The target was the VOC domain-containing protein of [Clostridium] aminophilum.

Target sequence: MKIIAFYPQIISKDAYSAIKLFEALGFQQFQDKNGSEAFAFYAIRMKDSNGFYVDVVEAERIPGNRDCTAIRMNTDDFDEAYQYLIGKGFLETRDFILNTPPCGKYAFLVSPSGFLIDLCQV

Starting minibinder: DRAAANRAYFALSLPDRAKLRRAMRRAVEGFARELRRRGVSPAAIKALLWRVSVQVSPAPGSGDPLDWDVNIRLGDRLLDSVPVHVDDVP

In silico complex, binder last:
């Protein structure tokens, strides 16, 4: 398995404020020119002129009712990466994203100490 | 135009955006149920769903900001399109 992309992700019940903040900091909403996953309302990718990325995810329910952060990690072998993290004590959680469509190959995983990875197959 | 669809989405109220996200989930679930009804195996459905994406766009030709299409795609191929009026979403 290879980690192909690694960047911060903001998870919010109201993503508009976060998107506007990052726009003011010089980020623009980024869409892949092929368009296949460019506009999923569960993740809006943003990129600045330095090539830094941030994801903003709008979610209906978030445990603790506060915006949180995850590490977005794209991999070329989801099954291997997933099993590796499970073997390190990560647990899959459904509590952060209740209304995500059941499509795409991804999982939200919580570390034994409590930080969050959004693991995605590309 | 994805930028126009994004602007239209964020022009909706927060509760209406939540309804539209629920409609996206329901559209994918309905697509999967139709495949099962047609006899597609559960394993084949799962493999297909891993590759599809879902998008929302304002309904073309409608003047109503609450009229949307939920589009299910495999790459550039449109597999399904479900019309949604946001006020009708529970």
């Amino acid at each position: 398995m290879k980690i192909i992309a690694f960047y911060p992700q903001i998870i919010s019940k109201d993503a508009y404020s976060a998107i506007k903040l990052f726009e003011a900091l010089g980020f623009q909403q980024f869409q892949d020119k092929n368009g296949s996953e460019a506009f999923a309302f569960y993740a809006i990718r943003m990129k600045d002129s330095n090539g830094f990325y941030v994801d903003v995810v709008e979610a209906e329910r978030i445990p603790g009712n506060r915006d949180c952060t995850a590490i977005r990690m794209n991999t070329d072998d989801f099954d291997e990466a997933y099993q590796y993290l499970i073997g390190k004590g990560f647990l899959e959680t459904r509590d952060f994203i209740l209304n995500t469509p059941p499509c795409g190959k991804y999982a939200f995983l919580v570390s034994p100490s409590g930080f969050l990875i959004d693991l995605c197959q590309v | 135009d994805r930028a126009a669809a994004n602007r239209a989405y964020f022009a909706l109220s927060l509760p209406d955006r939540a309804k539209l996200r629920r409609a996206m989930r329901r559209a994918v679930e309905g697509f999967a149920r139709e495949l099962r009804r047609r006899g597609v195996s559960p394993a084949a459905i799962k493999a297909l769903l891993w590759r599809v994406s879902v998008q929302v766009s304002p309904a073309p030709g409608s003047g109503d900001p609450l009229d949307w299409d939920v589009n299910i795609r495999l790459g550039d191929r449109l597999l399904d399109s479900v019309p949604v009026h946001v006020d009708d979403v529970p």

All structures and outcomes described here were computed, not measured.

## Variant 1

Following R2Q/N6Y, the complex was predicted to be far less stable, and no reliable binding pose emerged. In the starting binder's first helix, Arg2 had rested against target Gln31 and Asn6 had hydrogen-bonded to target Gln29. A bulky tyrosine may not fit where the small amide made that bond, although neither mutation was tested alone.

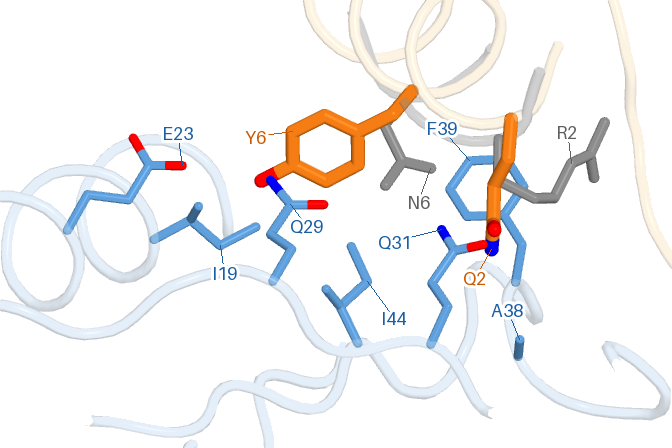
R2Q/N6Y laid onto the earlier pose near target Gln29 and Gln31, with old side chains gray, new ones orange and target residues blue. These views use one predicted model apiece and draw its polar contacts as dashes; a bond that most other predictions lack is treated as absent in the text.

## Variant 2

Once A5F/R21K/V28A/L49V was introduced, the design became a much weaker predicted binder, without a dependable pose. Binder Ala5 had made no steady contact, but Arg21 had formed a salt bridge with target Glu58, Val28 had touched target Pro101, Pro102 and Cys103, and Leu49 had met target Cys103 and Gly104. Lysine keeps arginine's charge but offers fewer hydrogen bonds, and the smaller side chains at 28 and 49 may have left gaps.

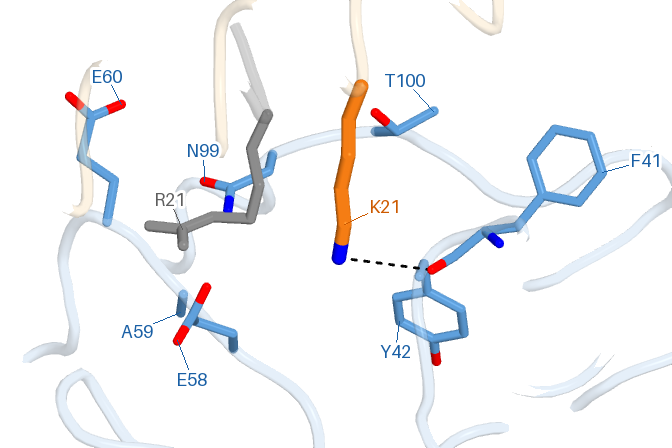
R21K near target Glu58 and Glu60.

## Variant 3

Computationally, the binder carrying Y9D/R17F bound far less favorably than the incumbent, the best design so far, and its placement was uncertain. Binder Tyr9 had hydrogen-bonded to target Glu58, while Arg17 had formed salt bridges with target Asp14 and Glu58. Removing a positive charge and adding a negative one probably suited this acidic patch poorly.

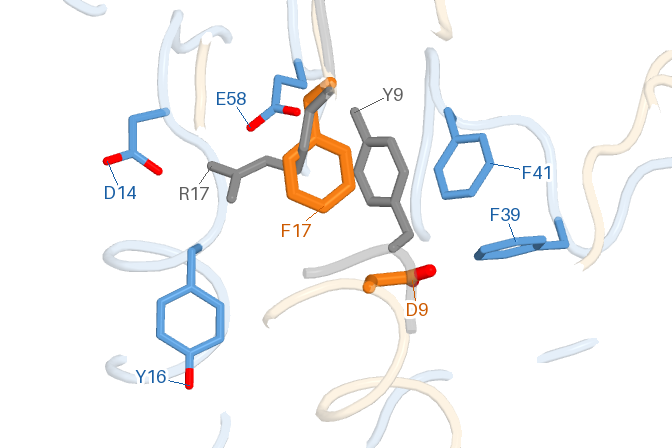
Y9D/R17F laid onto the earlier pose near target Asp14 and Glu58.

## Variant 4

Relative to the incumbent, A5E/V28I greatly weakened the predicted association, leaving no trustworthy pose. Isoleucine adds just one carbon to binder Val28, so the fit against target Pro101, Pro102 and Cys103 may be tight. The new charge at binder position 5, previously without a steady partner, could also have been responsible.

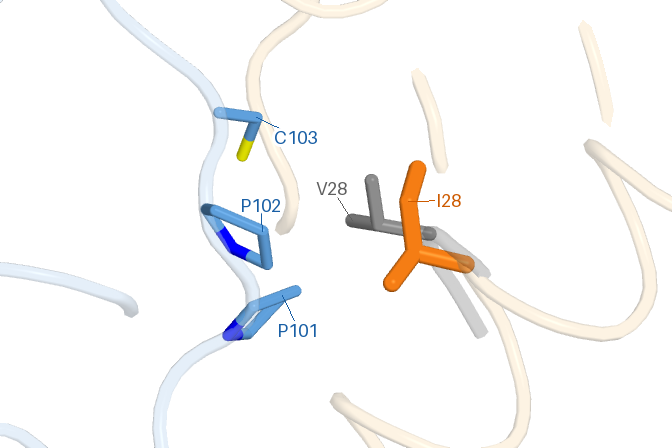
V28I beside target Pro101, Pro102 and Cys103.

## Variant 5

A5M/V28Y in the binder weakened modelled binding. Binder Met5 found no steady partner, whereas Tyr28 kept valine's contacts and added a hydrogen bond to the backbone of target Pro102. However, the pose shifted: binder Trp50 reached target Gly104, but Leu49 lost its backbone bond to that glycine and Glu29 left target Pro102. Accommodating the ring may have cost more than its new bond returned.

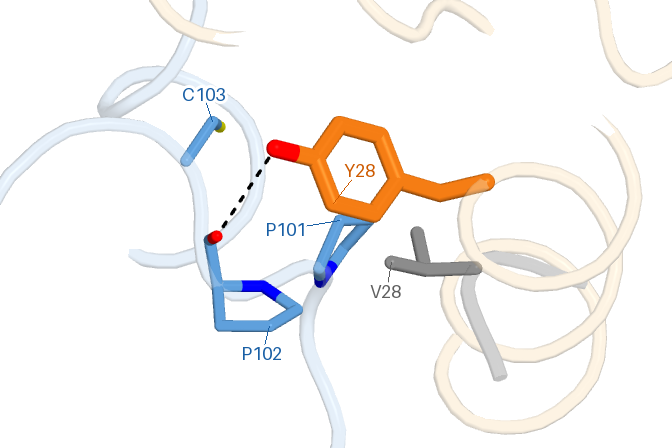
V28Y beside target Pro101, Pro102 and Cys103.

## Variant 6

Following R2Q/A3R/V56G/D80T, the complex was predicted to be more stable, and this variant became the incumbent. Binder Gln2 lay against target Gln31 as arginine had, and the other mutated positions made no steady target contact before or after. The contacts did not explain the gain. Since R2Q was tolerated here, N6Y became the likelier cause of the loss in variant 1.

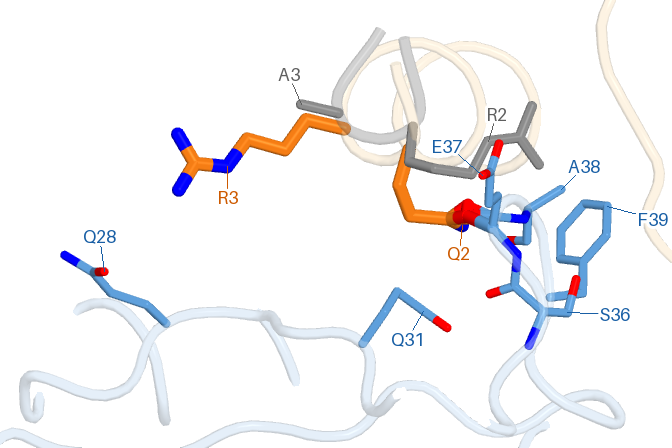
R2Q/A3R near target Gln31 and Glu37.

## Variant 7

Once Q2R/A5F was introduced, the design became a weaker predicted binder. Binder Arg2 traded target Gln31 for hydrogen bonds to the backbone of target Ala40 and Ala43. Binder Phe5 reached target Phe41, and Leu49 gained contact with target Cys103. These additions did not account for the decline, a reminder that extra contacts need not mean a better design.

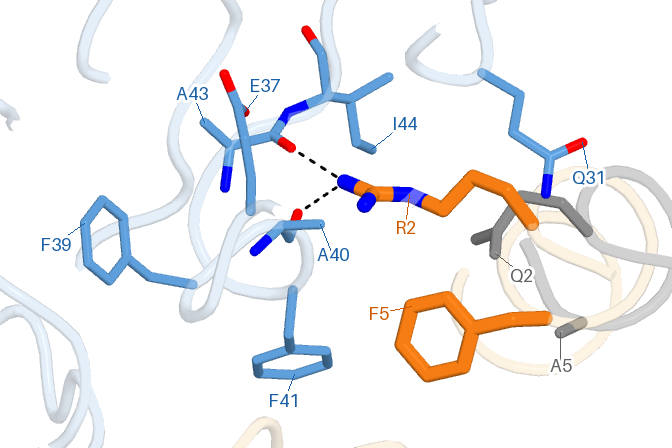
Q2R/A5F near target Gln31, Ala40, Phe41 and Ala43.

## Variant 8

Computationally, the binder carrying F10L/L14F bound much less favorably than the incumbent and could not be placed reliably. Binder Phe10 had nestled among target Ala15, Tyr16, Ile19 and Ile44, a hydrophobic patch that leucine may underfill. Binder Leu14, at the start of the second helix, had adjoined target Asp14, where a ring may have been too bulky.

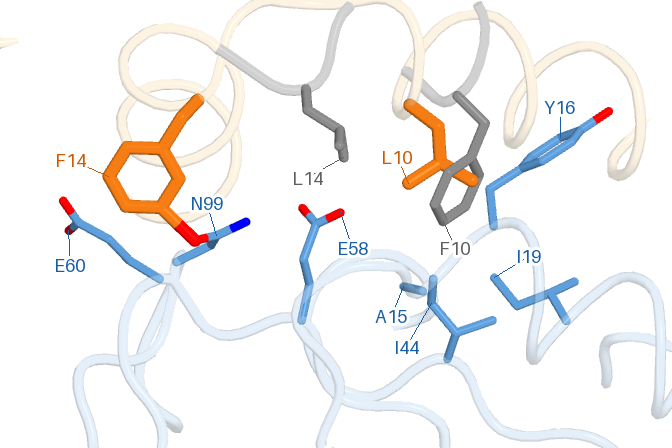
F10L/L14F near target Tyr16, Ile19, Ile44 and Glu58.

## Variant 9

Relative to the incumbent, V28M/V52I sharply weakened the predicted association. Binder Met28 only grazed target Thr100, and Ile52, in a loop, lost valine's contact with target Cys103. Binder Asn6 and Leu20 gained target Phe41, but Gln2, Ala18 and Arg25 parted from target Gln31, Glu60 and Pro101, respectively. Such scattered changes suggested that a poor local fit had disturbed the wider interface.

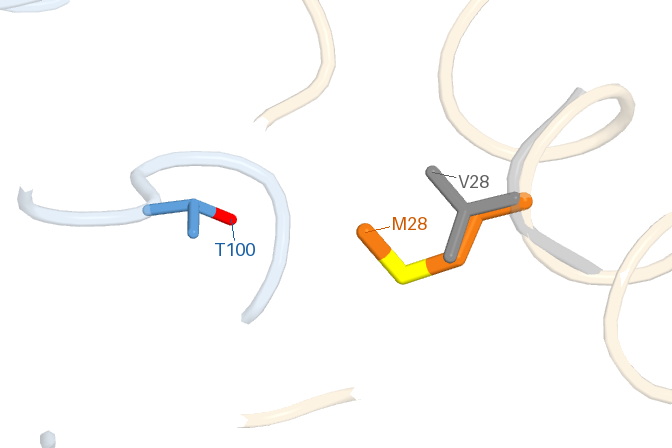
V28M near target Thr100, with the old binder laid onto the new pose.

## Variant 10

Q2F/R25K in the binder strengthened modelled binding, and both mutations were carried forward. Binder Phe2 spread across target Gln29, Phe30 and Gln31, where glutamine had touched only Gln31. Binder Lys25 stayed against target Asn99 and Pro101 but gave up arginine's hydrogen bond to Asn99 and its contact with target Thr100. The ring's broader packing was a plausible source of the gain, though it was not isolated.

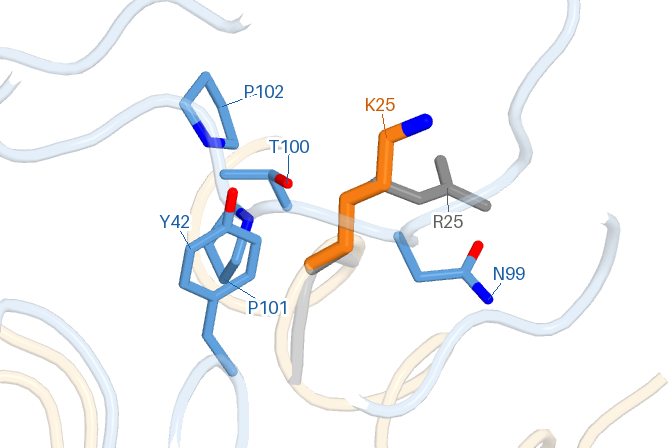
R25K near target Asn99, Thr100 and Pro101.

## Variant 11

Following R7D/V52F, the complex was predicted to be more stable, giving a new incumbent. Binder position 7 had no steady target contact with either side chain, and Phe52 retained target Cys103. Binder Trp50 gained target Phe78, Lys25 moved from target Asn99 and Pro101 to Pro102, and Val28 let go of Pro101. The larger ring may have reseated this end of the interface, but the charge reversal could also have contributed.

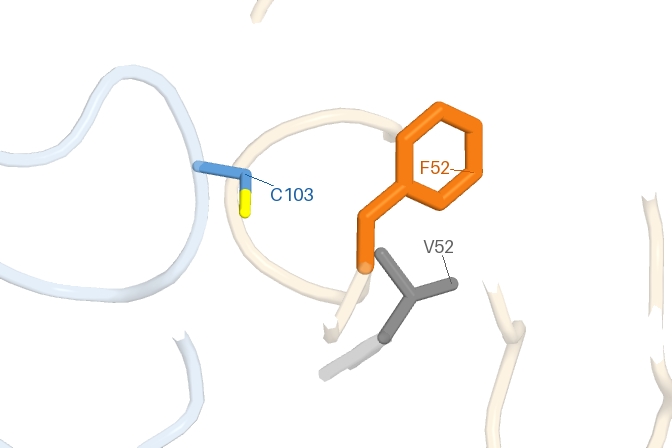
V52F beside target Cys103.

## Variant 12

Once L49A/S53F was introduced, the design became a far weaker predicted binder with no settled pose. Binder Leu49, in the third helix, had made a backbone hydrogen bond with target Gly104. Alanine can make the same bond, but might support the helix's packing less well. On the binder's first strand, Ser53 had sat against target Ala38, perhaps too closely to admit phenylalanine.

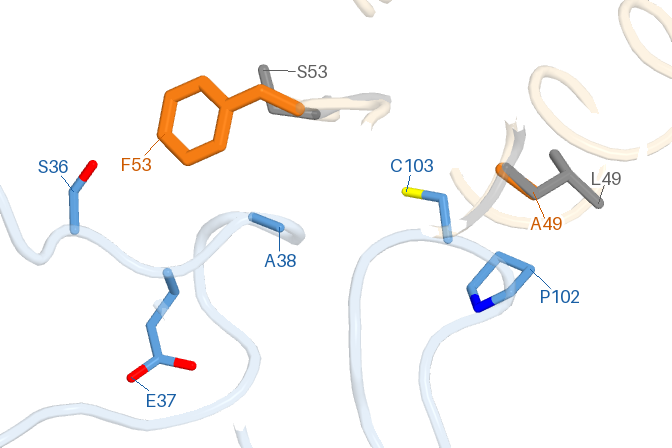
L49A/S53F laid onto the earlier pose near target Ala38 and Cys103.

## Variant 13

Computationally, the binder carrying L14Y/K25W bound far less favorably than the incumbent, and its position was unresolved. Binder Leu14 had touched target Asp14, and Lys25 had touched target Pro102. Both flexible side chains gave way to rigid rings, so crowding at either site was plausible, echoing L14F in variant 8.

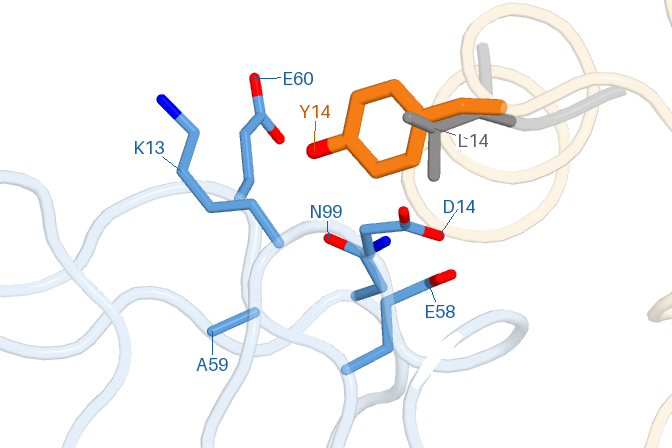
L14Y near target Lys13, Asp14 and Glu60.

## Variant 14

Relative to the incumbent, K25Y/W68R greatly weakened the predicted association and yielded no credible pose. Binder Trp68, on the second strand, had lain against target Phe41, and arginine replaced that aromatic surface with a charged group. Tyrosine may also have fitted less well than binder Lys25 beside target Pro102.

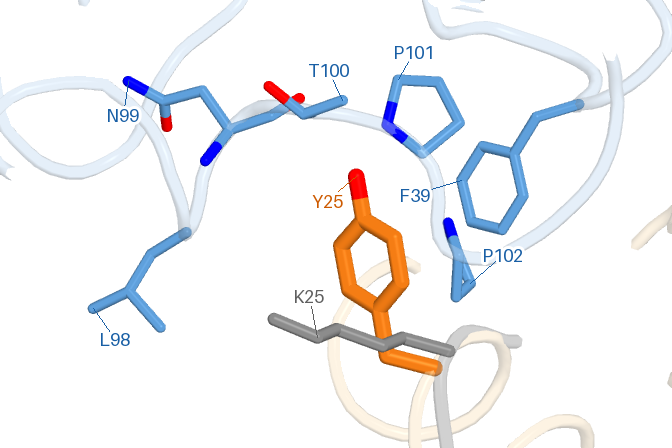
K25Y laid onto the earlier pose near target Asn99, Pro101 and Pro102.

## Variant 15

R17D/R21Q in the binder severely weakened modelled binding, and no convincing pose remained. Binder Arg17 had paired with target Asp14 and Glu58, and Arg21 with Glu58. Neither replacement can form those salt bridges, and aspartate would be expected to repel the acidic partners, consistent with variant 3.

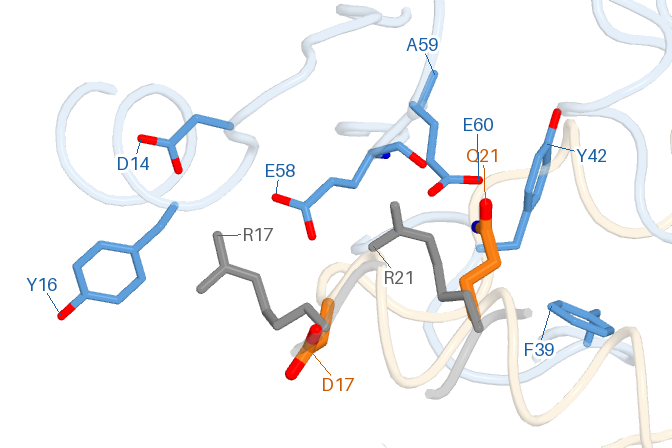
R17D/R21Q laid onto the earlier pose near target Asp14 and Glu58.

## Variant 16

Following K25I/W68I, the complex was predicted to be much less stable, with no reliable arrangement. Isoleucine kept binder position 68 hydrophobic but offered target Phe41 less surface than tryptophan had. At binder position 25, it lacked lysine's charge and reach toward target Pro102. As in variant 14, the two effects could not be separated.

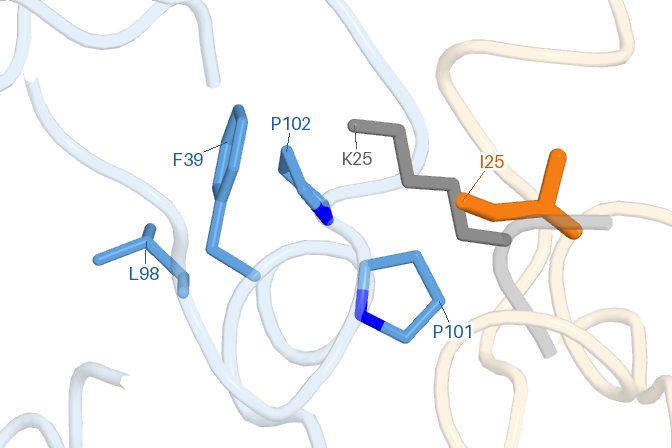
K25I near target Pro101 and Pro102.

## Variant 17

Once R3Y/V28I was introduced, the design became a much weaker predicted binder. Binder Arg3 had by then come to touch target Gln29; tyrosine kept that contact and added a hydrogen bond to its backbone. Binder Ile28, however, lost target Pro102 and Cys103, while Met24, Lys25 and Trp50 lost target Phe39, Pro102 and Phe78, respectively. Together with variant 4, this pointed to V28I as the likelier cause.

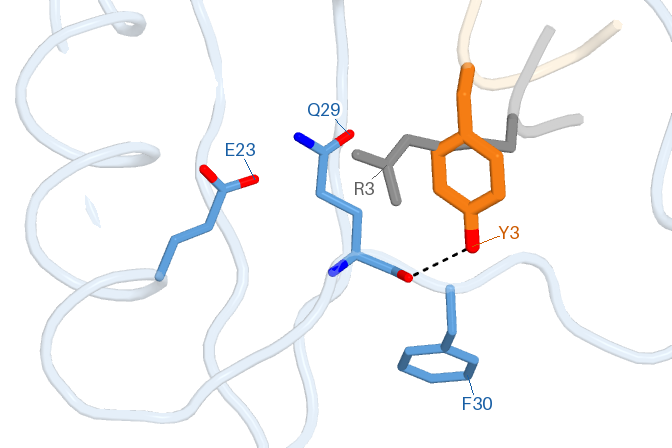
R3Y near target Glu23, Gln29 and Phe30.

## What the predictions favored

The best design was variant 11, which carried R2F/A3R/R7D/R25K/V52F/V56G/D80T relative to the start. It was predicted to bind far better than the starting minibinder, with a confidently modelled interface.

Final sequence: DFRAANDAYFALSLPDRAKLRRAMKRAVEGFARELRRRGVSPAAIKALLWRFSVQGSPAPGSGDPLDWDVNIRLGDRLLTSVPVHVDDVP

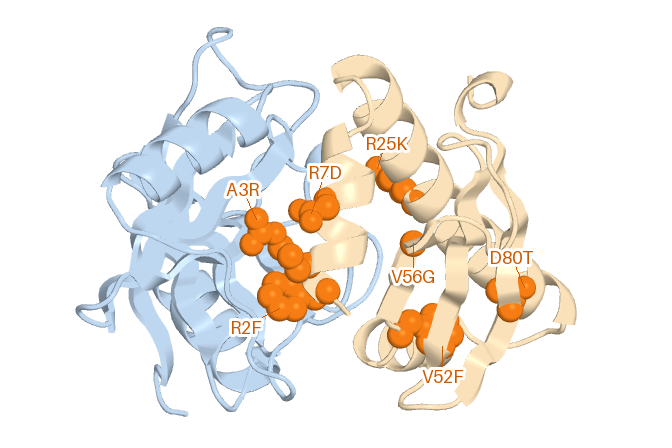
The final complex, with the target pale blue, the binder pale orange and side chains that differ from the start as orange spheres.

Because mutations always came in groups, the preferences at individual positions remain inferences. The predictions favored positive charge facing the target's acidic patch: binder Arg17, Arg21 and Arg22 paired with target Asp14, Glu58 and Glu60, supported by a hydrogen bond from binder Tyr9 to Glu58.

They favored aromatic side chains around that patch and beyond it. Binder Phe2 covered target Gln29 to Gln31, Phe10 met target Tyr16, Ile19 and Ile44, and Trp68 met target Phe41, as did binder Met24. Binder Trp50 and Phe52 lay against target Phe78 and Cys103, respectively.

Elsewhere, they favored compact or flexible binder residues: Asn6 at target Gln29, Leu14 at target Asp14, Lys25 and Val28 at target Pro102, and Ser53 at target Ala38. Backbone hydrogen bonds tied binder Leu49 to target Gly104, and binder Val54 to target Ala38 and Ala40.

The changes to avoid in the binder were those present only in variants with weaker predicted binding: replacing Arg17, Arg21, Phe10 or Trp68, shrinking Leu49, enlarging Ala5, putting rings at positions 6, 14, 25 or 53, and every tested substitution of Val28.